Refining a minibinder against a DUF503 domain-containing protein

The target was a DUF503 domain-containing protein from Myxococcia, or possibly one domain of it, and the starting design was a helical minibinder of 72 residues.

Target sequence: MVVGVCQISLSLPGVTSLKAKRSIIRKVLDRTANRFNVSVAEVGQQDAHRQATLGFAVVSGDRRHANSMLDSIAAFVEGSADAVVLDRSTELVSMGDVGDWTD

Starting design: MSKLESLKKAIDILAEIAKSGVLNESQKELYIKVLPPEYQKKIKDDASIEDVIEVLIEYMKEKYEKLKKELQ

Backbone model:
């Protein structure tokens, strides 16, 4: 079993208030959670109105499947808002000793 | 990124998800299944997904500290 996490940093160039940003981000989070049956959050830059950092997690028995799920979710997030992706990072965590990989 | 750094990042992301995220109840059983038996026993029958994620974070923090000691 692996836990896969992804963090996506977004620029929101047309956003002029923190209230407007939070409305946009809440919609993205809601749509993403419903589309992929995953849990998602804003994980950084919560007080910035022109940027957001979103995070989500998946569980799978297979590292390849976990990566595929994370890629699909990230692509959906990219298409869900009038936003520019600044950075994306993915980590896979093995939840046991058997089959651990050294990075 | 080292295993220690990857584990720390996963813990931090899961903590924000549990604190303020949009949570999907369909993940609850999967999160339970990644836990070893001693941590599964901490999960009550009426546990919310937040409760399960918090138990998962507790286990991952134990793994983090154990790995950190082994590298010293």
């Amino acid at each position: 079993m692996v836990v896969g996490v992804c963090q996506i940093s977004l620029s929101l160039p047309g956003v002029t208030s923190l209230k407007a940003k939070r409305s946009i981000i809440r919609k993205v989070l809601d749509r993403t959670a419903n589309r992929f049956n995953v849990s998602v959050a804003e994980v950084g830059q919560q007080d910035a109105h022109r940027q957001a950092t979103l995070g989500f997690a998946v569980v799978s028995g297979d590292r390849r499947h976990a990566n595929s799920m994370l890629d699909s979710i990230a692509a959906f997030v990219e298409g869900s808002a009038d936003a520019v992706v600044l950075d994306r990072s993915t980590e896979l965590v093995s939840m046991g000793d058997v089959g651990d990989w050294t990075d | 990124m080292s295993k220690l750094e990857s584990l720390k990042k996963a813990i931090d992301i899961l903590a924000e998800i549990a604190k303020s995220g949009v949570l999907n109840e369909s993940q609850k059983e999967l999160y339970i299944k990644v836990l070893p038996p001693e941590y599964q026993k901490k999960i009550k029958d009426d546990a919310s997904i937040e409760d399960v994620i918090e138990v998962l974070i507790e286990y991952m923090k134990e793994k983090y500290e154990k790995l950190k000691k082994e590298l010293q």

All structures and outcomes here reflect a computer model's view of the interface, and none was measured in a laboratory.

The binder's first helix lay across the target's strands, with Ala10, Ile13 and Ile17 against them and Ser6 and Lys9 reaching the target's Glu91 and Ser89. The following loop, carrying Val22 and Asn24, ran beside the target's strand at Ser39 and Val40. The binder's second and fourth helices covered the target's Val59 and Met95. Each round made one replacement in the incumbent, the best design so far, and compared the two.

The first round changed serine 6 to arginine, and the complex was predicted to form far less readily. In the binder's first helix, serine had rested against the target's Glu91 and hydrogen bonded to it. The variant could not be placed reliably, so its contacts are unknown. Although arginine's charge complements glutamate, its length may have been too much for this close approach.

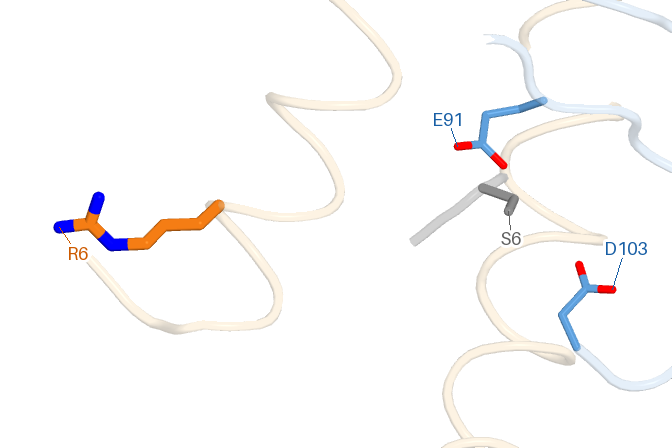
Serine 6 to arginine, laid onto the earlier design's pose near the target's Glu91 and Asp103, with the old side chain gray, the new one orange and target residues blue. Throughout, dashed lines are the polar contacts of just the one model drawn; only those that persist from model to model count as bonds in the text.

The sequence with leucine 14 changed to methionine was predicted to bind about as tightly as the incumbent. This first-helix leucine had only grazed the target's Val3 and Ala57. The more flexible methionine settled against Ala57, but that small nonpolar addition apparently counted for little, and leucine stayed.

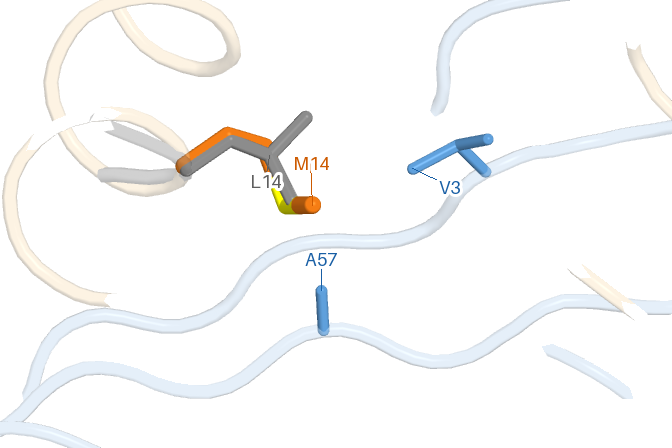
Leucine 14 to methionine, with the target's Val3 and Ala57.

For valine 22 to glutamate, predicted binding was level with the incumbent. The loop valine had touched the target's Leu29 and Ala33. Glutamate kept Ala33, gave up Leu29 and lay against Val40 and the like-charged Asp30. The backbone hydrogen bond to the target's Val40 survived, which may explain why an awkward charge was tolerated.

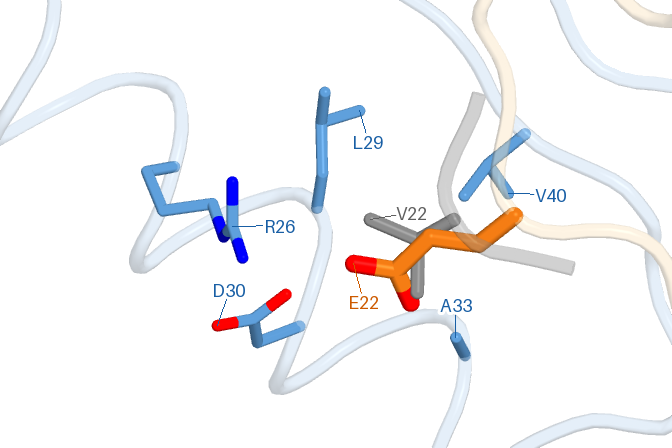
Valine 22 to glutamate, with the target's Leu29, Asp30, Ala33 and Val40.

With methionine 60 changed to arginine, the complex was expected to form less readily. From the fourth helix, methionine had brushed the target's Val93 and Met95, whereas arginine pressed against Met95 and Trp101. The binder's Ser6 also lost its packing with the target's Glu91. A charge may be unwelcome on this nonpolar patch, even when it brings more contact.

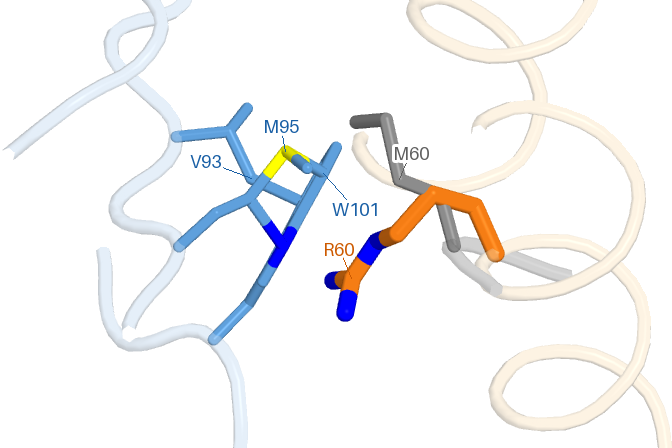
Methionine 60 to arginine, with the target's Val93, Met95 and Trp101.

Changing glycine 21 to alanine gave a sequence predicted to bind more loosely. Both residues made only glancing contact with the target's Val40 and Ala41, although the binder's Ile17 drew away from the target's Ser39. The contacts explain little here. Glycine permits backbone angles that alanine disfavors, and the loop may have needed them.

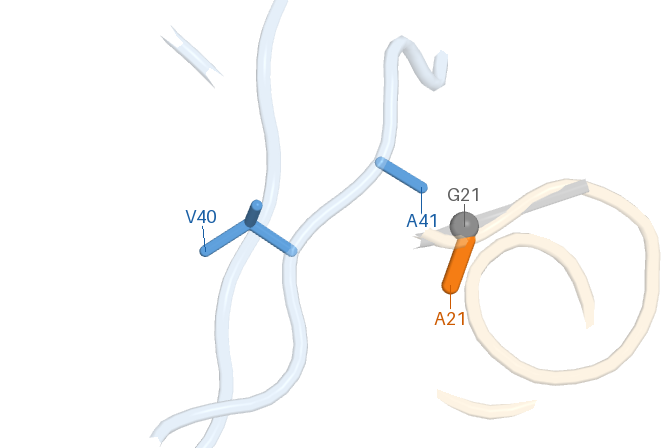
Glycine 21 to alanine, with the target's Val40 and Ala41.

The lysine 9 to arginine variant matched the incumbent in computed binding. Arginine preserved lysine's hydrogen bond to the target's Ser89 and its contact with Glu91, and added a salt bridge to that glutamate. Such charge pairs compete with water and often yield little, which may have been the case here.

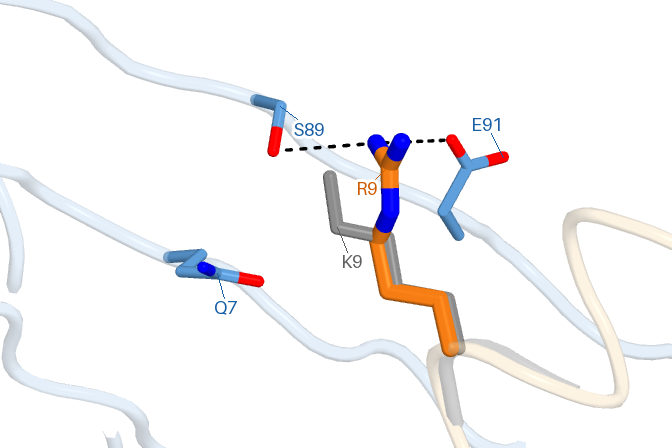
Lysine 9 to arginine, with the target's Gln7, Ser89 and Glu91.

When asparagine 24 became histidine, the complex was predicted to form about as readily. The loop asparagine had touched the target's Asn37 and Val38 and hydrogen bonded to the backbone of Ala33, while its own backbone bonded to Ser39. Histidine engaged only Asn37. The binder's Gln27 also turned its hydrogen bonds from the target's Ser39 and Ala57 to Asn37, suggesting that this polar network had alternative arrangements.

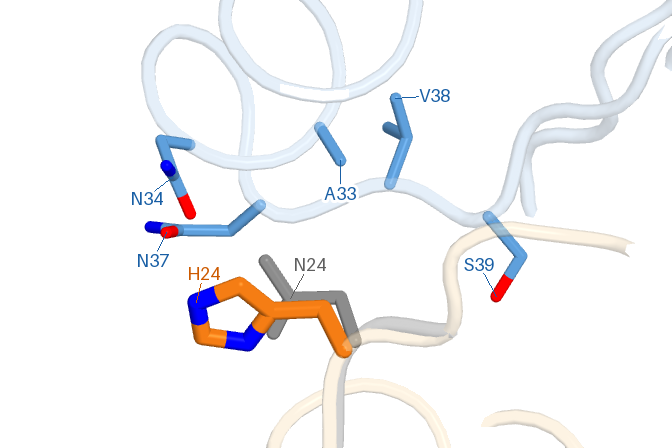
Asparagine 24 to histidine, with the target's Ala33, Asn37, Val38 and Ser39.

The sequence with asparagine 24 changed to aspartate had essentially unchanged predicted affinity. Aspartate, similar in shape, kept the contacts with the target's Asn37, Val38 and Ser39. Lacking asparagine's hydrogen bond donor, it bonded to the backbone of Val38 in place of Ala33, seemingly an even exchange.

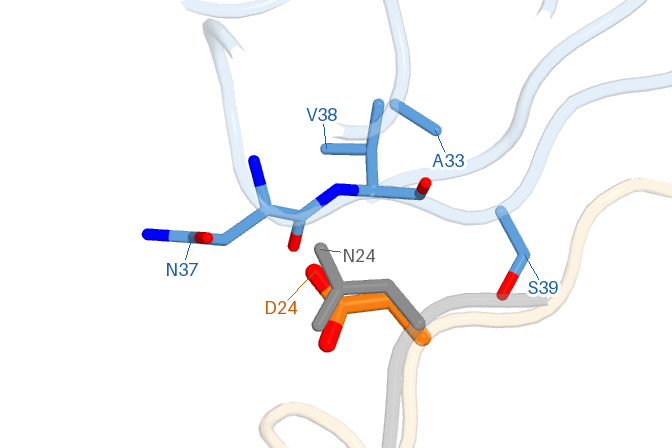
Asparagine 24 to aspartate, with the target's Ala33, Asn37, Val38 and Ser39.

For asparagine 24 to glutamine, the prediction was again parity. The longer amide retained the original contacts, leaned on the target's Ala33 and reached Asn34 with a hydrogen bond. Position 24 thus seemed to accept varied polar side chains without rewarding extra bonds, and asparagine remained.

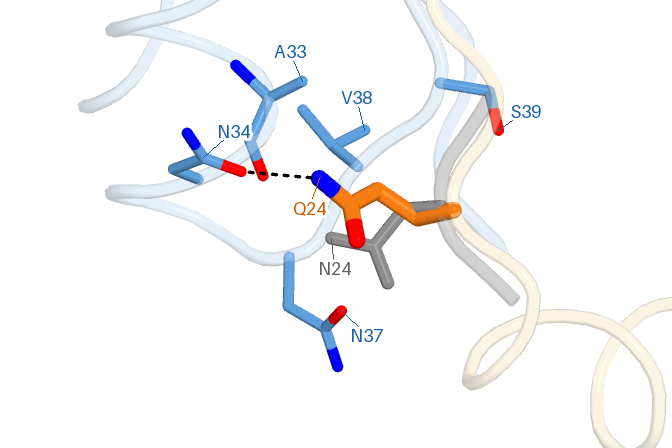
Asparagine 24 to glutamine, with the target's Ala33, Asn34, Asn37 and Ser39.

With serine 26 changed to leucine, the modelled complex formed about as readily as before. Serine, in the second helix, had scarcely reached the target's Asn37, and leucine lay against it. A polar loop residue probably offered leucine little nonpolar surface to bury. The starting design was still the incumbent.

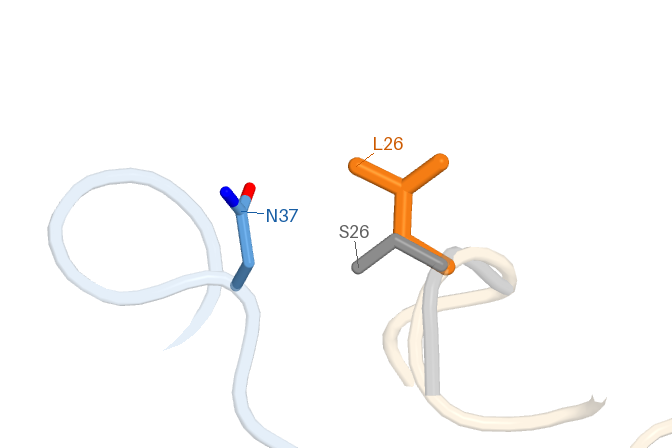
Serine 26 to leucine, with the target's Asn37.

The sequence with lysine 3 changed to tyrosine was predicted to bind more tightly. At the beginning of the first helix, lysine had only skimmed the target's Asp100, Trp101 and Thr102. Tyrosine rested against the target's Val93 and hydrogen bonded to the backbone of Ser94. A ring with a polar tip plausibly suited a strand offering both a nonpolar side chain and an accessible backbone. Although the binder's Val34 lost touch with the target's Met1, this variant became the incumbent.

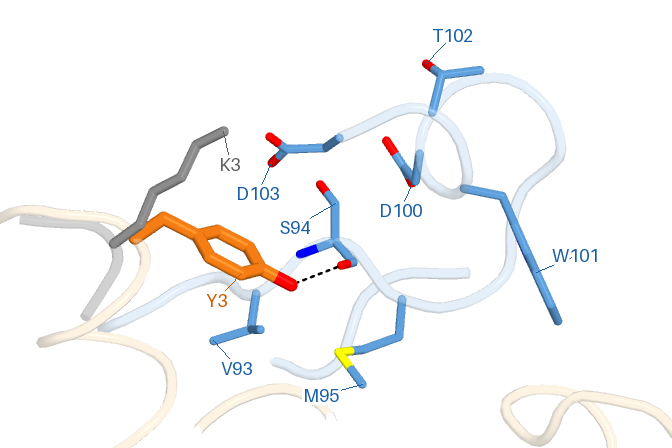
Lysine 3 to tyrosine, with the target's Val93, Ser94, Asp100, Trp101 and Thr102.

For isoleucine 13 to tyrosine, the result was a large predicted loss against the new incumbent. From the middle of the first helix, isoleucine had fitted against the target's Val5, Gln7 and Gly55. Tyrosine hydrogen bonded to Gln7 but left Gly55, and the binder's Gln27 lost its bonds to the target's Ser39 and Ala57. The ring was probably too bulky to sit where isoleucine had.

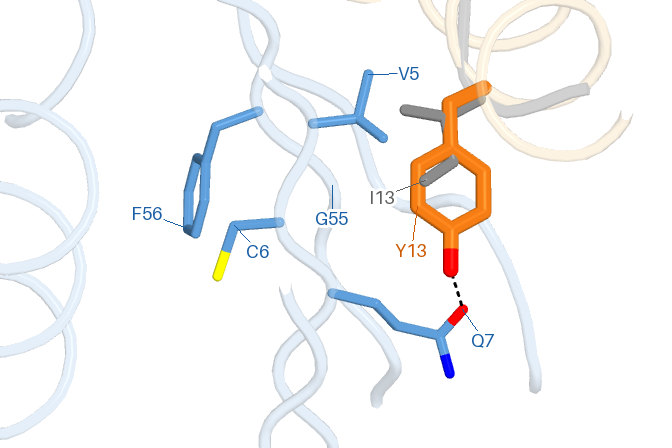
Isoleucine 13 to tyrosine, with the target's Val5, Gln7 and Gly55.

After glutamate 16 was changed to valine, the complex was expected to form just as readily. Both side chains lay against the target's Val43. The carbon portion of glutamate apparently served as well as a wholly nonpolar residue, so the replacement was not kept.

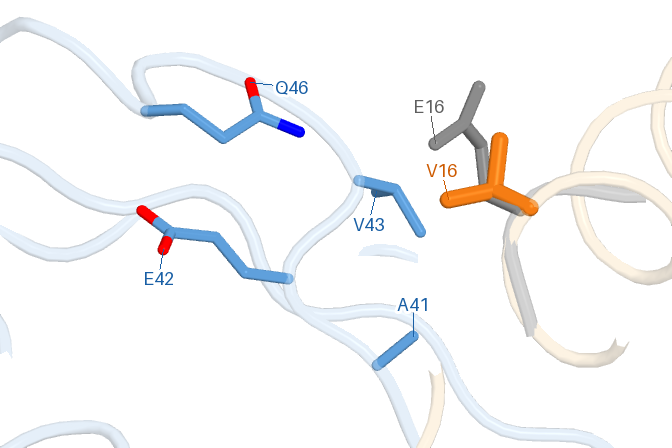
Glutamate 16 to valine, with the target's Val43 and Gln46.

The sequence with isoleucine 13 changed to phenylalanine was predicted to bind far more loosely. The ring touched the target's Val5, Cys6 and Gln7 but, like tyrosine, lost Gly55, and the binder's Gln27 again lost its bond to the target's Ala57. Since phenylalanine has no hydroxyl, these rounds together pointed to the ring's size and shape as the problem.

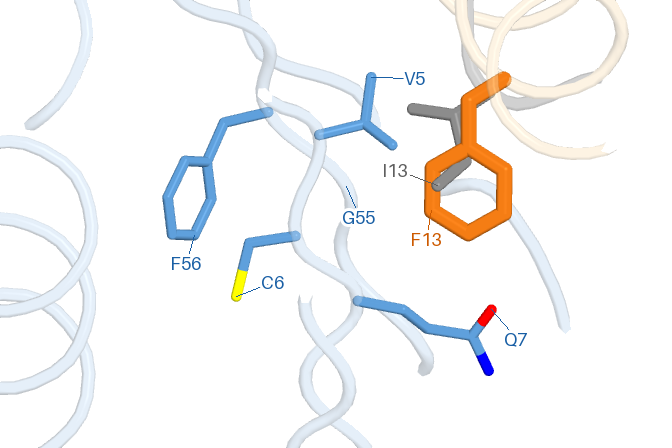
Isoleucine 13 to phenylalanine, with the target's Val5, Cys6, Gln7 and Gly55.

The serine 6 to threonine variant was on a par with the incumbent in predicted binding. Threonine gave up the hydrogen bond to the target's Glu91 but stayed against it and reached Val93, which the binder's Leu7 released. Set beside the arginine result, this suggested that small size mattered more at position 6 than the hydrogen bond did.

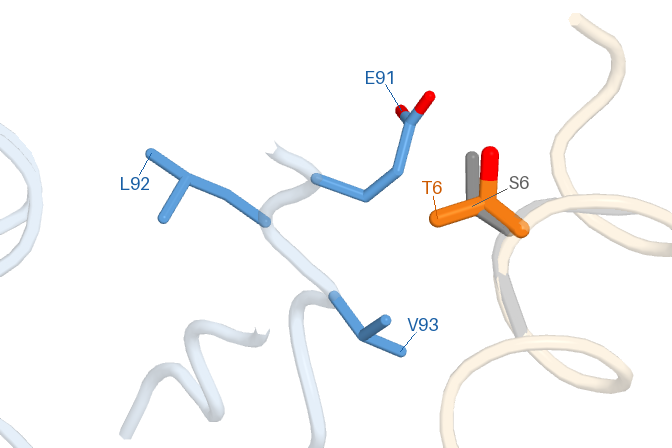
Serine 6 to threonine, with the target's Glu91 and Val93.

With lysine 9 changed to methionine, the complex was predicted to form more readily. Lysine had lain against the target's Gln7 and Glu91 and hydrogen bonded to Ser89. Methionine dropped that bond and nestled against Val5, Ser89 and Glu91. As arginine's salt bridge had brought no gain, extending the nonpolar contact around Val5 with an uncharged chain was the likely benefit. The new incumbent carried both Tyr3 and Met9.

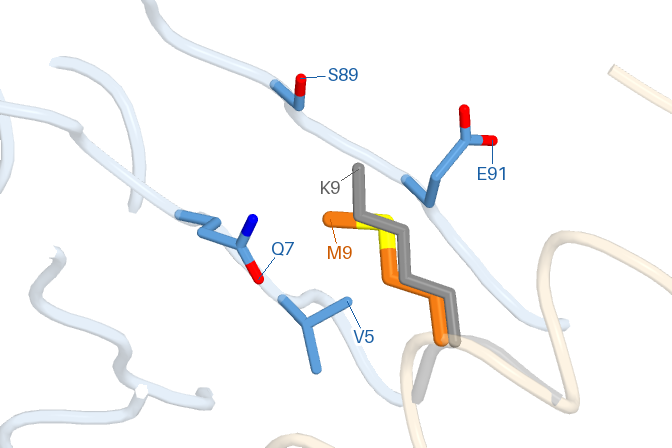
Lysine 9 to methionine, with the target's Val5, Gln7, Ser89 and Glu91.

Changing isoleucine 17 to leucine left the predicted tightness of binding about the same. Leucine held the contacts with the target's Ser39, Val40 and Ala41 but lost Phe56, while the binder's Gln27 regained a hydrogen bond to the target's Ser39. Either branching pattern appeared to fit, and isoleucine stayed.

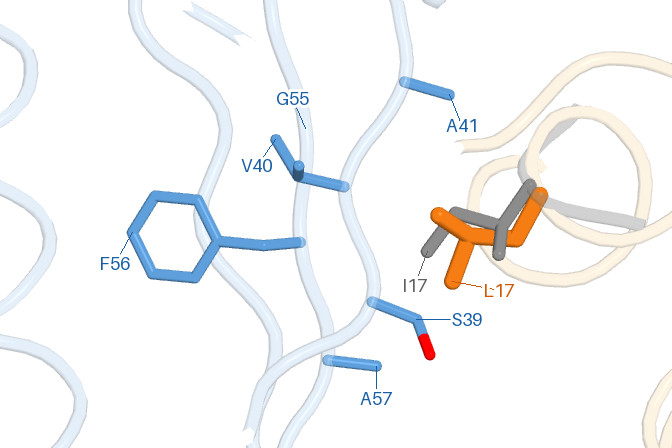
Isoleucine 17 to leucine, with the target's Ser39, Val40, Ala41 and Phe56.

For methionine 1 to serine, the result was a predicted gain over the incumbent. At the binder's amino terminus, methionine had leaned against the target's Glu91, whereas serine hydrogen bonded to it. A small polar residue probably made a better partner for the carboxylate than a long nonpolar one. Ser1 joined Tyr3 and Met9 in the incumbent.

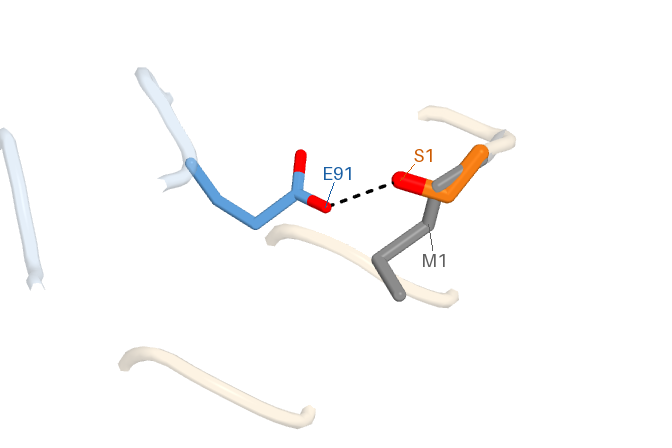
Methionine 1 to serine, with the target's Glu91.

When valine 34 became alanine, the complex was expected to form about as readily. From the second helix, valine had covered the target's Val3, Val59 and Met95, which alanine hardly reached. New contacts from the binder's Tyr3 to the target's Trp101, and from the binder's Lys33 to the target's Met1, may have compensated. Valine was retained.

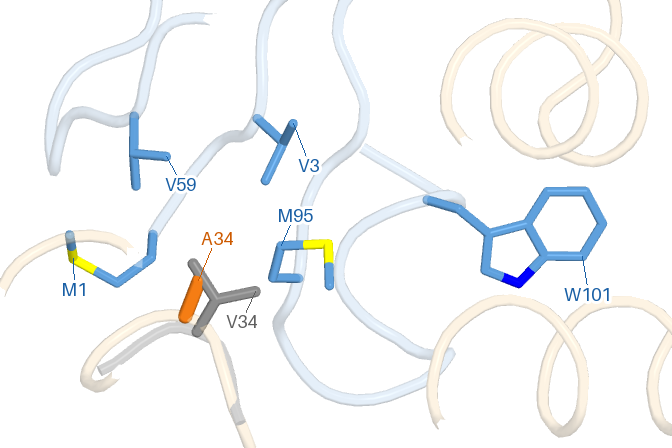
Valine 34 to alanine, with the target's Val3, Val59 and Met95.

The best design overall combined methionine 1 to serine, lysine 3 to tyrosine and lysine 9 to methionine. It was predicted to bind far better than the starting design, and its interface was modelled with confidence.

Final design: SSYLESLKMAIDILAEIAKSGVLNESQKELYIKVLPPEYQKKIKDDASIEDVIEVLIEYMKEKYEKLKKELQ

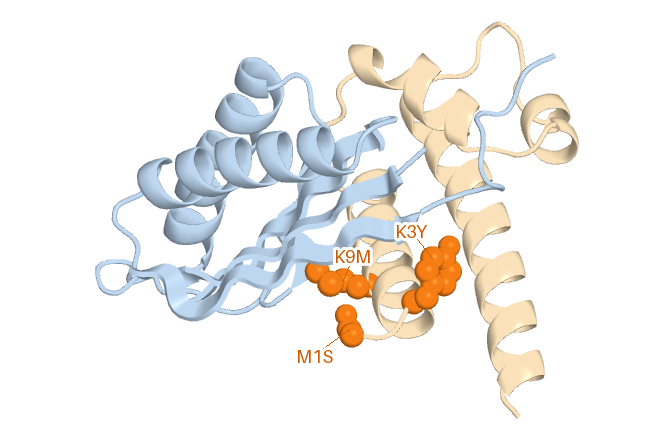
The whole final complex, with the target pale blue, the binder pale orange and the side chains that differ from the start as orange spheres.

Against this target, the predictions favored a first helix fitted closely to the strands, with aliphatic side chains at its center: methionine at 9 beside Ala10 on the target's Val5, isoleucine at 13 over Val5 and Gly55, and isoleucine or leucine at 17 against Ser39 to Ala41. At the binder's amino end, they favored tyrosine at 3 for the target's Val93 and Ser94, and small polar residues at 1 and 6 for Glu91.

In the binder's loop, the predictions favored glycine at 21, and every variant at 22 kept its backbone bond to the target's Val40. Positions 14, 16, 22, 24, 26 and 34 tolerated the replacements tried without a predicted gain. The binder's Leu30, Tyr31 and Tyr59, never varied, covered the target's Val59 and Met95 along with Val34 and Met60. The choices to avoid, on these predictions, were above all an aromatic ring at 13 or arginine at 6, followed by alanine at 21 and arginine at 60.